Designing a minibinder against Ras suppressor protein 1

The target is Ras suppressor protein 1, with the sequence: MSKSLKKLVEESREKNQPEVDMSDRGISNMLDVNGLFSLSHITQLVLSHNKLTTVPANIAELKNLEVLNFFNNQIEELPTQISSLQKLKHLNLGMNRLNTLPRGFGSLPALEVLDLTYNNLSENSLPGNFFYLTTLRALYLSDNDFEILPPDIGKLTKLQILSLRDNDLISLPKEIGELTQLKELHIQGNRLTVLPPELGNLDLTGQKQVFKAENNPWVTPIADQFQLGVSHVFEYIRSETYKYRIFCWVYL

The starting minibinder has the sequence: MKISLKSFLLILAKYLGFDESELKKMLLAGKGNITEEDIEKADSIVNYVEENKNEFSEEEKEYAEEVKKMTKKEIYEKGYKLFKEE

Structure prediction before any mutation:
Amino acid sequence: MSKSLKKLVEESREKNQPEVDMSDRGISNMLDVNGLFSLSHITQLVLSHNKLTTVPANIAELKNLEVLNFFNNQIEELPTQISSLQKLKHLNLGMNRLNTLPRGFGSLPALEVLDLTYNNLSENSLPGNFFYLTTLRALYLSDNDFEILPPDIGKLTKLQILSLRDNDLISLPKEIGELTQLKELHIQGNRLTVLPPELGNLDLTGQKQVFKAENNPWVTPIADQFQLGVSHVFEYIRSETYKYRIFCWVYL
Amino acid sequence: MKISLKSFLLILAKYLGFDESELKKMLLAGKGNITEEDIEKADSIVNYVEENKNEFSEEEKEYAEEVKKMTKKEIYEKGYKLFKEE
């Protein structure tokens, strides 16, 4: 039995409840939820599985938000005011219709987890300060239209999870090797033919790590190593033989 | 036509190539506060899928044809609802 939206808002106000879950309610417009933006005390707002197409600038009035979940809506754009959320740690925008992020998006000072899975984003969709999000521990860009990953990815040195599954990537930048805290890298379903040797700087072959790279048109020497196992791939890309071969493939 | 969460995930793993990470993400992505109980439940279900991915009933095979026609958005909505109802 679910409570009405009015009752959820009233209960949060009266009992000072920090978490509000309005998932799966058919909400098309956040402004139709009376009193929502007066709940300045809340730290968590869940609006997943609704019918939102926009997010009003009023989101900035929820100054204490740490978790904001818009998963599975129809959002086409975000207000620039979203970057004023000083305490925001987790932002889920997966399964929306975003083709750009607002100017100044990288000014979110505490963001740890950003989920942009299944949108219409490409490298050109990222604002100039996107890679200032140096607090990120997890970045999900799966099911978008990226053809390259900007070298500035190397600035996100706290990343533990990077998912690039099912994009159109033709290469990975050498700066991927600067992500020394990375535990999971998902690059399956792209157009990758070679790996940068600098990826070999990372430890992605252990039991606590995840490296997924299937469904790419790997050159035969790399494909052969994948048949032997992920550890063989990393041994190969660290070798002087590979460094010579990739030079020939890329420059000749 | 009713389908269990376990049967649904088996279909996703077998016929649409969903890996362990994507199955867990589908179950948990719509939640704001992910508890230890939620993680344990998701892990248990995914482990079941790994152990049973070659055994399909005739009803599951028929439902798989319906799932193949679904968009990824519809798949995630279905998974969310099944996990929530558990």
């Amino acid at each position: 039995m679910s409570k009405s939206l009015k009752k959820l808002v009233e209960e949060s106000r009266e009992k000072n409840q920090p978490e509000v879950d309005m998932s799966d309610r058919g909400i098309s417009n956040m402004l139709d939820v009376n009193g929502l933006f007066s709940l300045s005390h809340i730290t968590q707002l869940v609006l997943s599985h609704n019918k939102l197409t926009t997010v009003p600038a009023n989101i900035a009035e929820l100054k204490n938000l740490e978790v904001l979940n818009f998963f599975n809506n129809q959002i086409e754009e975000l207000p620039t005011q979203i970057s004023s959320l000083q305490k925001l740690k987790h932002l889920n925008l997966g399964m929306n219709r975003l083709n750009t992020l607002p100017r100044g998006f990288g000014s979110l000072p505490a963001l740890e987890v950003l989920d942009l899975t299944y949108n219409n984003l490409s490298e050109n969709s990222l604002p100039g300060n996107f890679f200032y999000l140096t607090t990120l521990r997890a970045l999900y860009l799966s099911d978008n239209d990226f053809e390259i990953l900007p070298p500035d990815i190397g600035k996100l040195t706290k990343l533990q999870i990077l998912s690039l599954r099912d994009n159109d990537l033709i290469s990975l930048p050498k700066e991927i090797g600067e992500l020394t805290q990375l535990k999971e890298l998902h690059i399956q379903g792209n157009r990758l033919t070679v790996l940068p040797p600098e990826l070999g700087n990372l430890d992605l072959t252990g039991q606590k790590q995840v490296f997924k790279a299937e469904n790419n048109p790997w050159v035969t020497p790399i494909a052969d190593q994948f048949q032997l196992g992920v550890s063989h791939v990393f041994e190969y890309i660290r070798s002087e033989t590979y460094k010579y071969r990739i030079f020939c493939w890329v420059y000749l | 036509m009713k389908i269990s969460l376990k049967s649904f995930l088996l279909i996703l793993a077998k016929y649409l190539g969903f890996d362990e990470s994507e199955l867990k993400k589908m179950l948990l992505a719509g939640k704001g506060n992910i508890t230890e109980e939620d993680i344990e439940k998701a892990d248990s279900i995914v482990n079941y899928v790994e152990e049973n991915k070659n055994e399909f009933s005739e009803e599951e095979k028929e439902y798989a044809e319906e799932v193949k026609k679904m968009t990824k958005k519809e798949i995630y909505e279905k998974g969310y609802k099944l996990f929530k109802e558990e």

All structures and binding outcomes described here are computational predictions, not assay results.

For the K25Y variant, predicted binding to the target improves. In the binder's second helix, Lys25 forms a salt bridge with target Asp115 and rests against Thr117. Tyrosine instead hydrogen-bonds to Asp115 and packs against it, Thr117 and Phe71. A ring with a polar tip seems to suit this partly polar, partly nonpolar patch. The variant becomes the current lead.

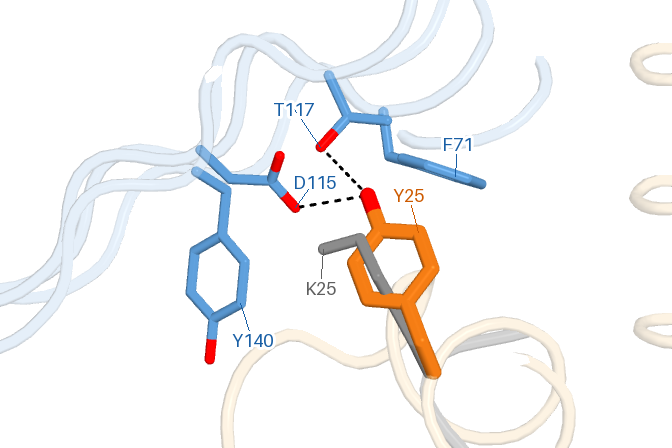
K25Y beside target Phe71, Asp115, Thr117 and Tyr140, with the old side chain gray, the new one orange and target residues blue. Each close-up shows one of several predicted models, with close polar atoms joined by dashes; the text follows the consensus of the predictions, so the two can differ.

If the current lead is changed by Y25L, Y80R and K84R, it is expected to bind far less strongly. Leucine cannot make Tyr25's hydrogen bond to target Asp115, and Y80R removes a ring lying against target Asp24 and His49. Either loss could matter, but the variant cannot be placed reliably on the target, so the cause remains open.

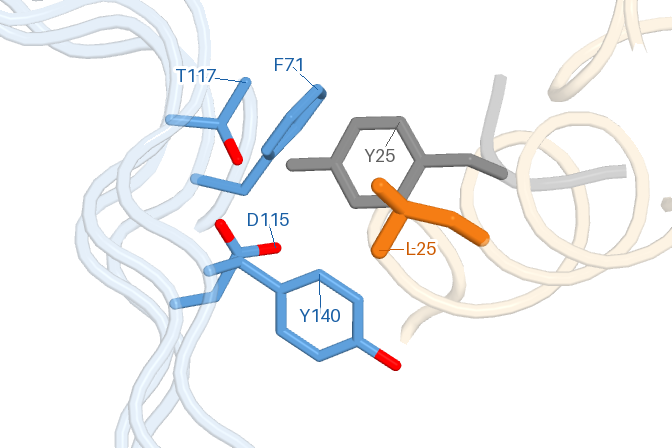
Y25L beside target Phe71, Asp115, Thr117 and Tyr140.

Comparing E22Y, S57V and K73R together with the current lead, the predicted advantage goes to the variant. Binder Tyr22 gives up glutamate's salt bridge to target Arg165 but still lies against it. Arg73, in the binder's fifth helix, keeps lysine's contacts with target Asn72 and Met95, and its broad guanidinium group adds hydrogen bonds to the backbone of Asn73 and Met95, despite the nearby positive charge of Arg97. Binder Ser21 gains a hydrogen bond to target His186, while Ala29 loses its backbone bonds. Loop position 57 makes no lasting contact. No single change can be credited, and all three are carried forward.

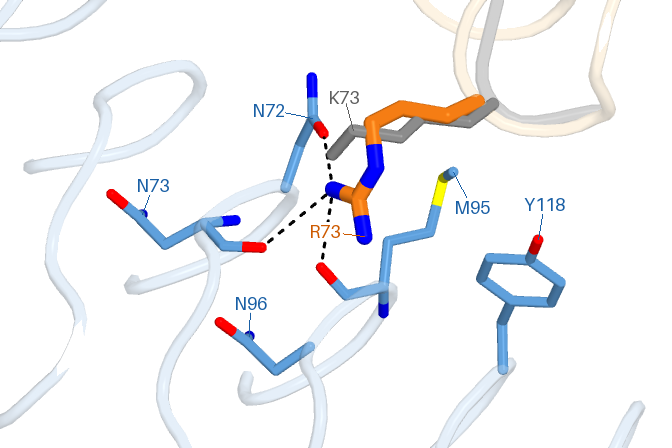
K73R beside target Asn72, Asn73, Met95 and Tyr118.

Y76W is predicted to give a poorer binder than the current lead. Both rings sit against target Phe71 and Met95, but with tryptophan, binder Ser21 loses its bond to target His186 and binder Lys72 no longer packs against target Asp143. The larger ring may shift the binder in a way that new hydrogen bonds elsewhere do not offset.

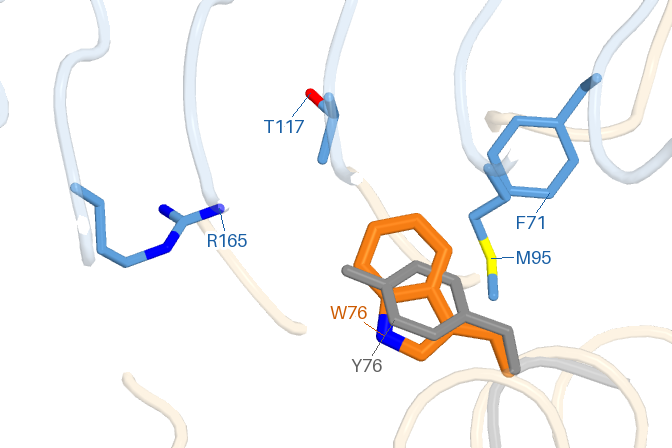
Y76W beside target Phe71, Met95, Thr117 and Arg165.

The computed result for Y25Q with Y80H is a large loss in affinity. Binder Gln25 keeps a hydrogen bond to target Thr117 but loses the bond to Asp115 and the packing against Asp115, Thr117 and Tyr140. Binder His80 stays against target His49 and adds a bond to Asp24. Position 25 thus looks the likelier cause, although the changes are not separated.

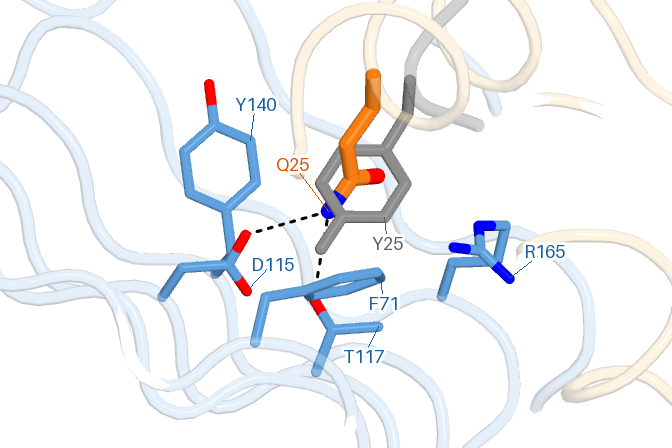
Y25Q beside target Phe71, Asp115, Thr117 and Tyr140.

Modelled binding after A13N and G79A moves upward relative to the current lead. These positions, in the binder's first and fifth helices, make no stable target contact before or after, so contacts do not explain the gain. Alanine favors helices more than glycine does and might steady the fifth helix, but its effect is not isolated. Both changes are kept.

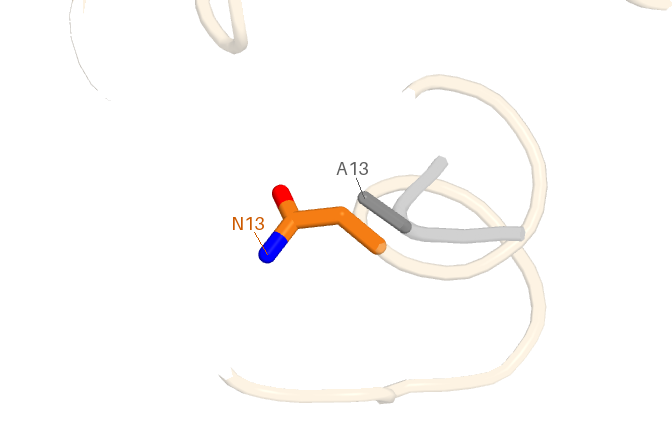
A13N in the binder, with no target residue close enough to draw.

For the variant with Y22Q and G32A, predicted binding deteriorates. Binder Tyr22 now both hydrogen-bonds to target Arg165 and lies against it, whereas glutamine retains only the packing. Binder Ser21 loses target His186, and binder Tyr25 loses its bond to target Thr117 and its contact with Tyr140. In a binder loop, Ala32 gains packing against target Asp21 and Val46, apparently without compensating.

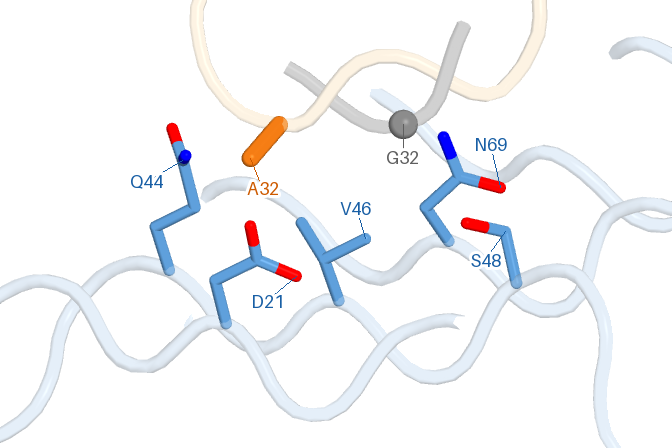
G32A beside target Asp21, Gln44, Val46 and Asn69.

If the binder is changed by A29W and R73Y, it is expected to bind much less strongly. Ala29, in its second helix, sits against target Phe71, while the bulky tryptophan lies instead across Asn92, Val113, Asp115 and Tyr140, partly on the surface used by binder Tyr25. Binder Tyr73 still touches target Met95 but loses arginine's hydrogen bonds and its contact with Tyr118. Crowding, lost polar contacts or both could be responsible.

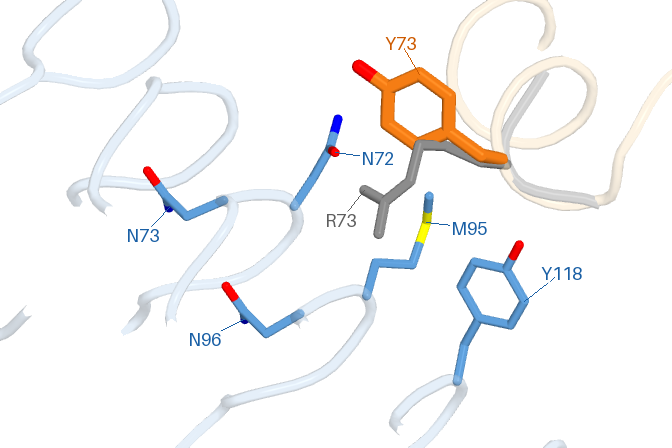
R73Y beside target Asn72, Asn73, Met95 and Tyr118.

Between E20Y and the current lead, the predicted advantage lies with the lead. Glu20, in the binder's second helix, forms a salt bridge with target Lys212, whereas the neutral tyrosine finds no steady partner. The lost charge pair is the probable cause, even though binder Gly30 and Lys31 gain backbone bonds to target Asn69.

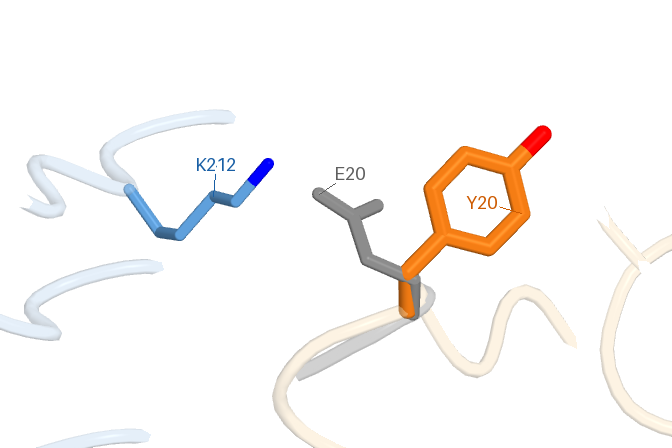
E20Y beside target Lys212.

Y22Q, G32A and N52R together are predicted to make a poorer binder than the current lead. Arg52, in the binder's third helix, does not engage the target, and Ala32 rests on target Gln44 and Val46. Binder Gln22 again lacks the hydrogen bond to target Arg165, and Ser21 again parts from target His186. The added arginine does not rescue the earlier pair of changes.

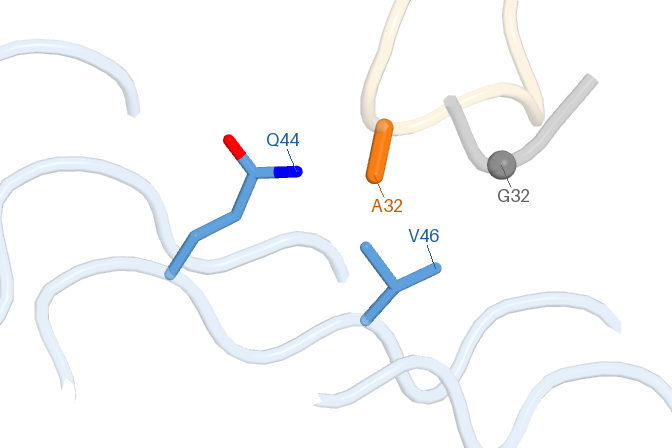
G32A beside target Gln44 and Val46, with the old binder overlaid on the new pose.

The computed result for G32A alone is no real difference in affinity. Like glycine, alanine only grazes the target strands around Val46 and Asn69. Binder Gly30 gains a backbone bond, while binder Lys72 and Lys84 lose salt bridges to target Asp166 and Asp24, respectively. The change is not kept, and its neutrality points to Y22Q as the liability in the combined variants.

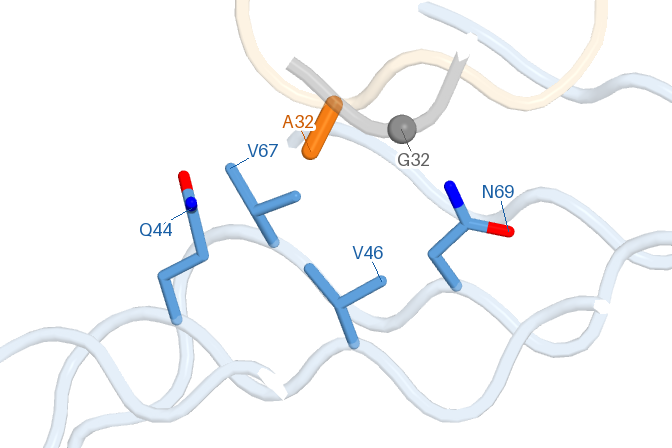
G32A beside target Gln44, Val46, Val67 and Asn69, with the old binder overlaid on the new pose.

Modelled binding after G32A and V67I moves neither up nor down. Position 67, in the binder's fourth helix, has no lasting target contact with either side chain, and Ala32 again only brushes the target. Binder Gly30 bonds to target Asn69 through its backbone without evident benefit, and the current lead stands.

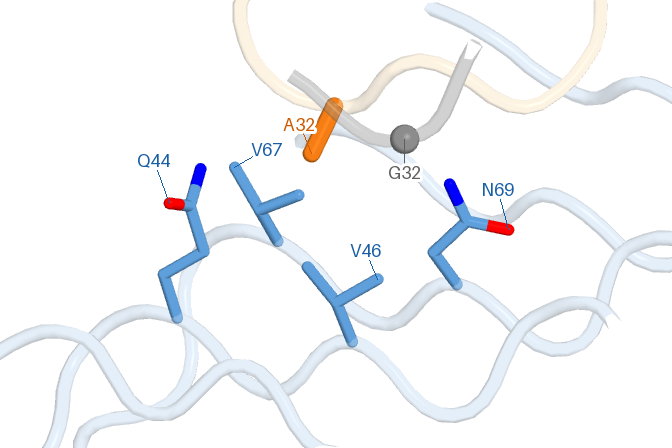
G32A near target Gln44, Val46, Val67 and Asn69, with the old binder superposed on the new pose.

For the variant with E20D, Y22H and K31N, predicted binding is essentially unchanged. Binder Asp20 preserves the salt bridge to target Lys212, and binder His22, another polar ring, preserves both the packing and the hydrogen bond to target Arg165. The binder's loop residue 31 only skims target Asn69 in either form. Conserved chemistry plausibly explains the tie, although the salt bridges to target Asp166 and Asp24 lapse. None of the changes is adopted.

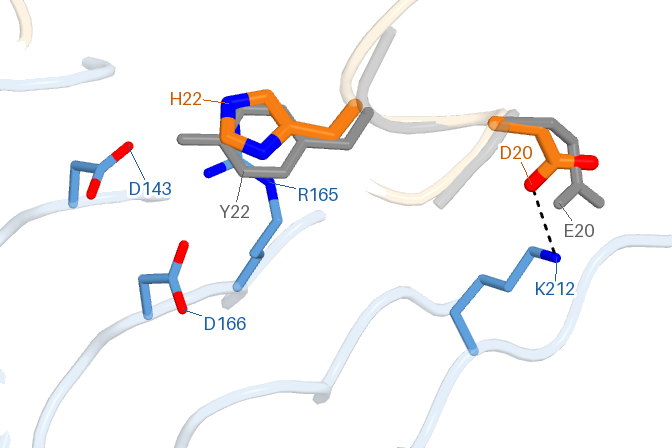
Y22H and E20D beside target Asp143, Arg165, Asp166 and Lys212.

F83L is expected to leave the binder on par with the current lead. Neither hydrophobic side chain at this fifth-helix position engages the target. New backbone bonds from binder Gly30 and Lys31 to target Asn69 bring no clear gain, and Phe83 stays.

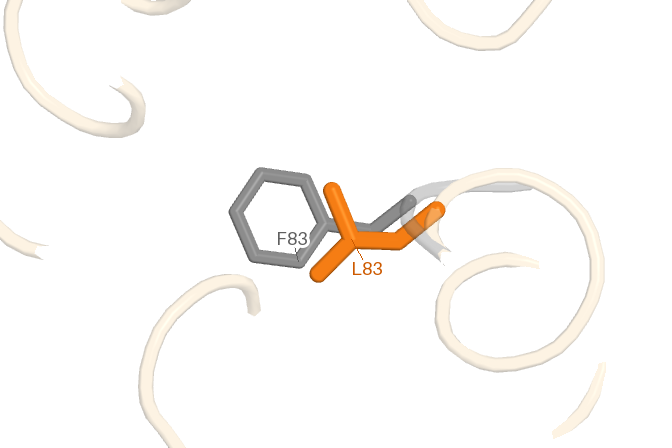
F83L in the binder, with no target residue near enough to show.

The computed result for Y22Q alone is a loss in affinity. Glutamine lies against target Arg165 without hydrogen-bonding to it, and binder Ser21 loses target His186. Binder Tyr25 gains contact with target Phe71 but gives up Tyr140 and its bond to Thr117. Considered with the histidine variant, this suggests that a polar ring at position 22 helps seat the neighboring stretch of helix.

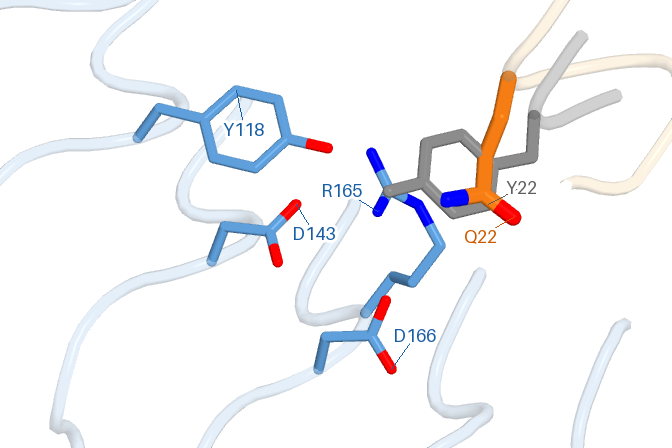
Y22Q beside target Tyr118, Asp143, Arg165 and Asp166.

If the binder is changed by Y22F, Y25R and K72R, it is predicted to bind far less strongly. Binder Phe22 lacks the hydroxyl needed to bond to target Arg165. Binder Arg25 forms a salt bridge with target Asp115 and still meets Tyr140, but leaves Thr117. Binder Arg72 keeps the salt bridges to target Asp143 and Asp166. Elsewhere, binder Glu20 and Ser21 lose their partners, while Gly17 and Asp19 engage target Arg165. Replacing the tyrosines is a plausible cause, though no change is isolated.

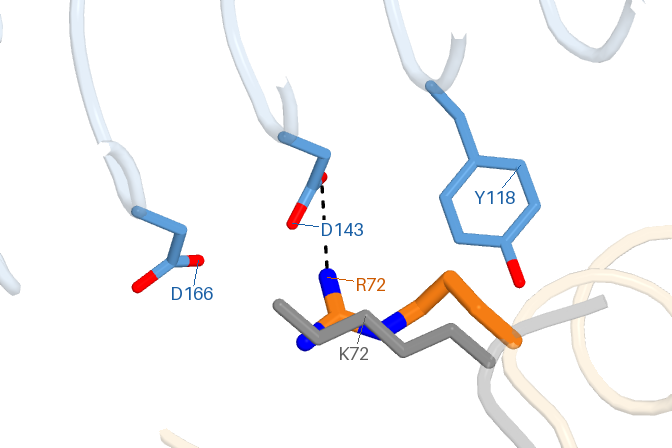
K72R beside target Tyr118, Asp143 and Asp166.

The best design overall carries A13N, E22Y, K25Y, S57V, K73R and G79A, and is predicted to bind far better than the start, with a confidently modelled interface. Its sequence is: MKISLKSFLLILNKYLGFDESYLKYMLLAGKGNITEEDIEKADSIVNYVEENKNEFVEEEKEYAEEVKKMTKREIYEKAYKLFKEE

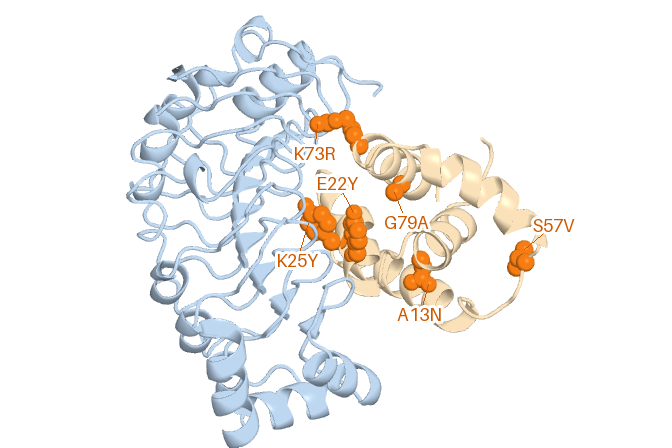
The final complex, with the target pale blue, the binder pale orange and side chains that differ from the start as orange spheres.

The predictions favor an interface carried by the binder's second and fifth helices. On the second, they favor tyrosine at 25 against target Asp115, Thr117 and Tyr140, a hydrogen-bonding ring at 22 against Arg165, and an acidic residue at 20 facing Lys212. Binder Ser21 bonds to target His186, a contact lost in many of the poorer variants, and the small binder Ala29 meets target Phe71. On the fifth helix, tyrosine is preferred at 76 against target Phe71 and Met95. Changed only in combination, and so less certain, are arginine at 73 for target Asn72 and Met95, lysine at 72 for Asp143 and Asp166, tyrosine at 80 for His49, and the binder's noncontacting pair Asn13 and Ala79.

The predictions argue against glutamine at 22, tyrosine at 20 and tryptophan at 76. Every combination that replaces binder Tyr25 fares far worse, as does A29W with R73Y. Extra backbone bonds from the binder to target Asn69 bring no predicted gain in these variants and do not make up for lost side-chain contacts along the second helix.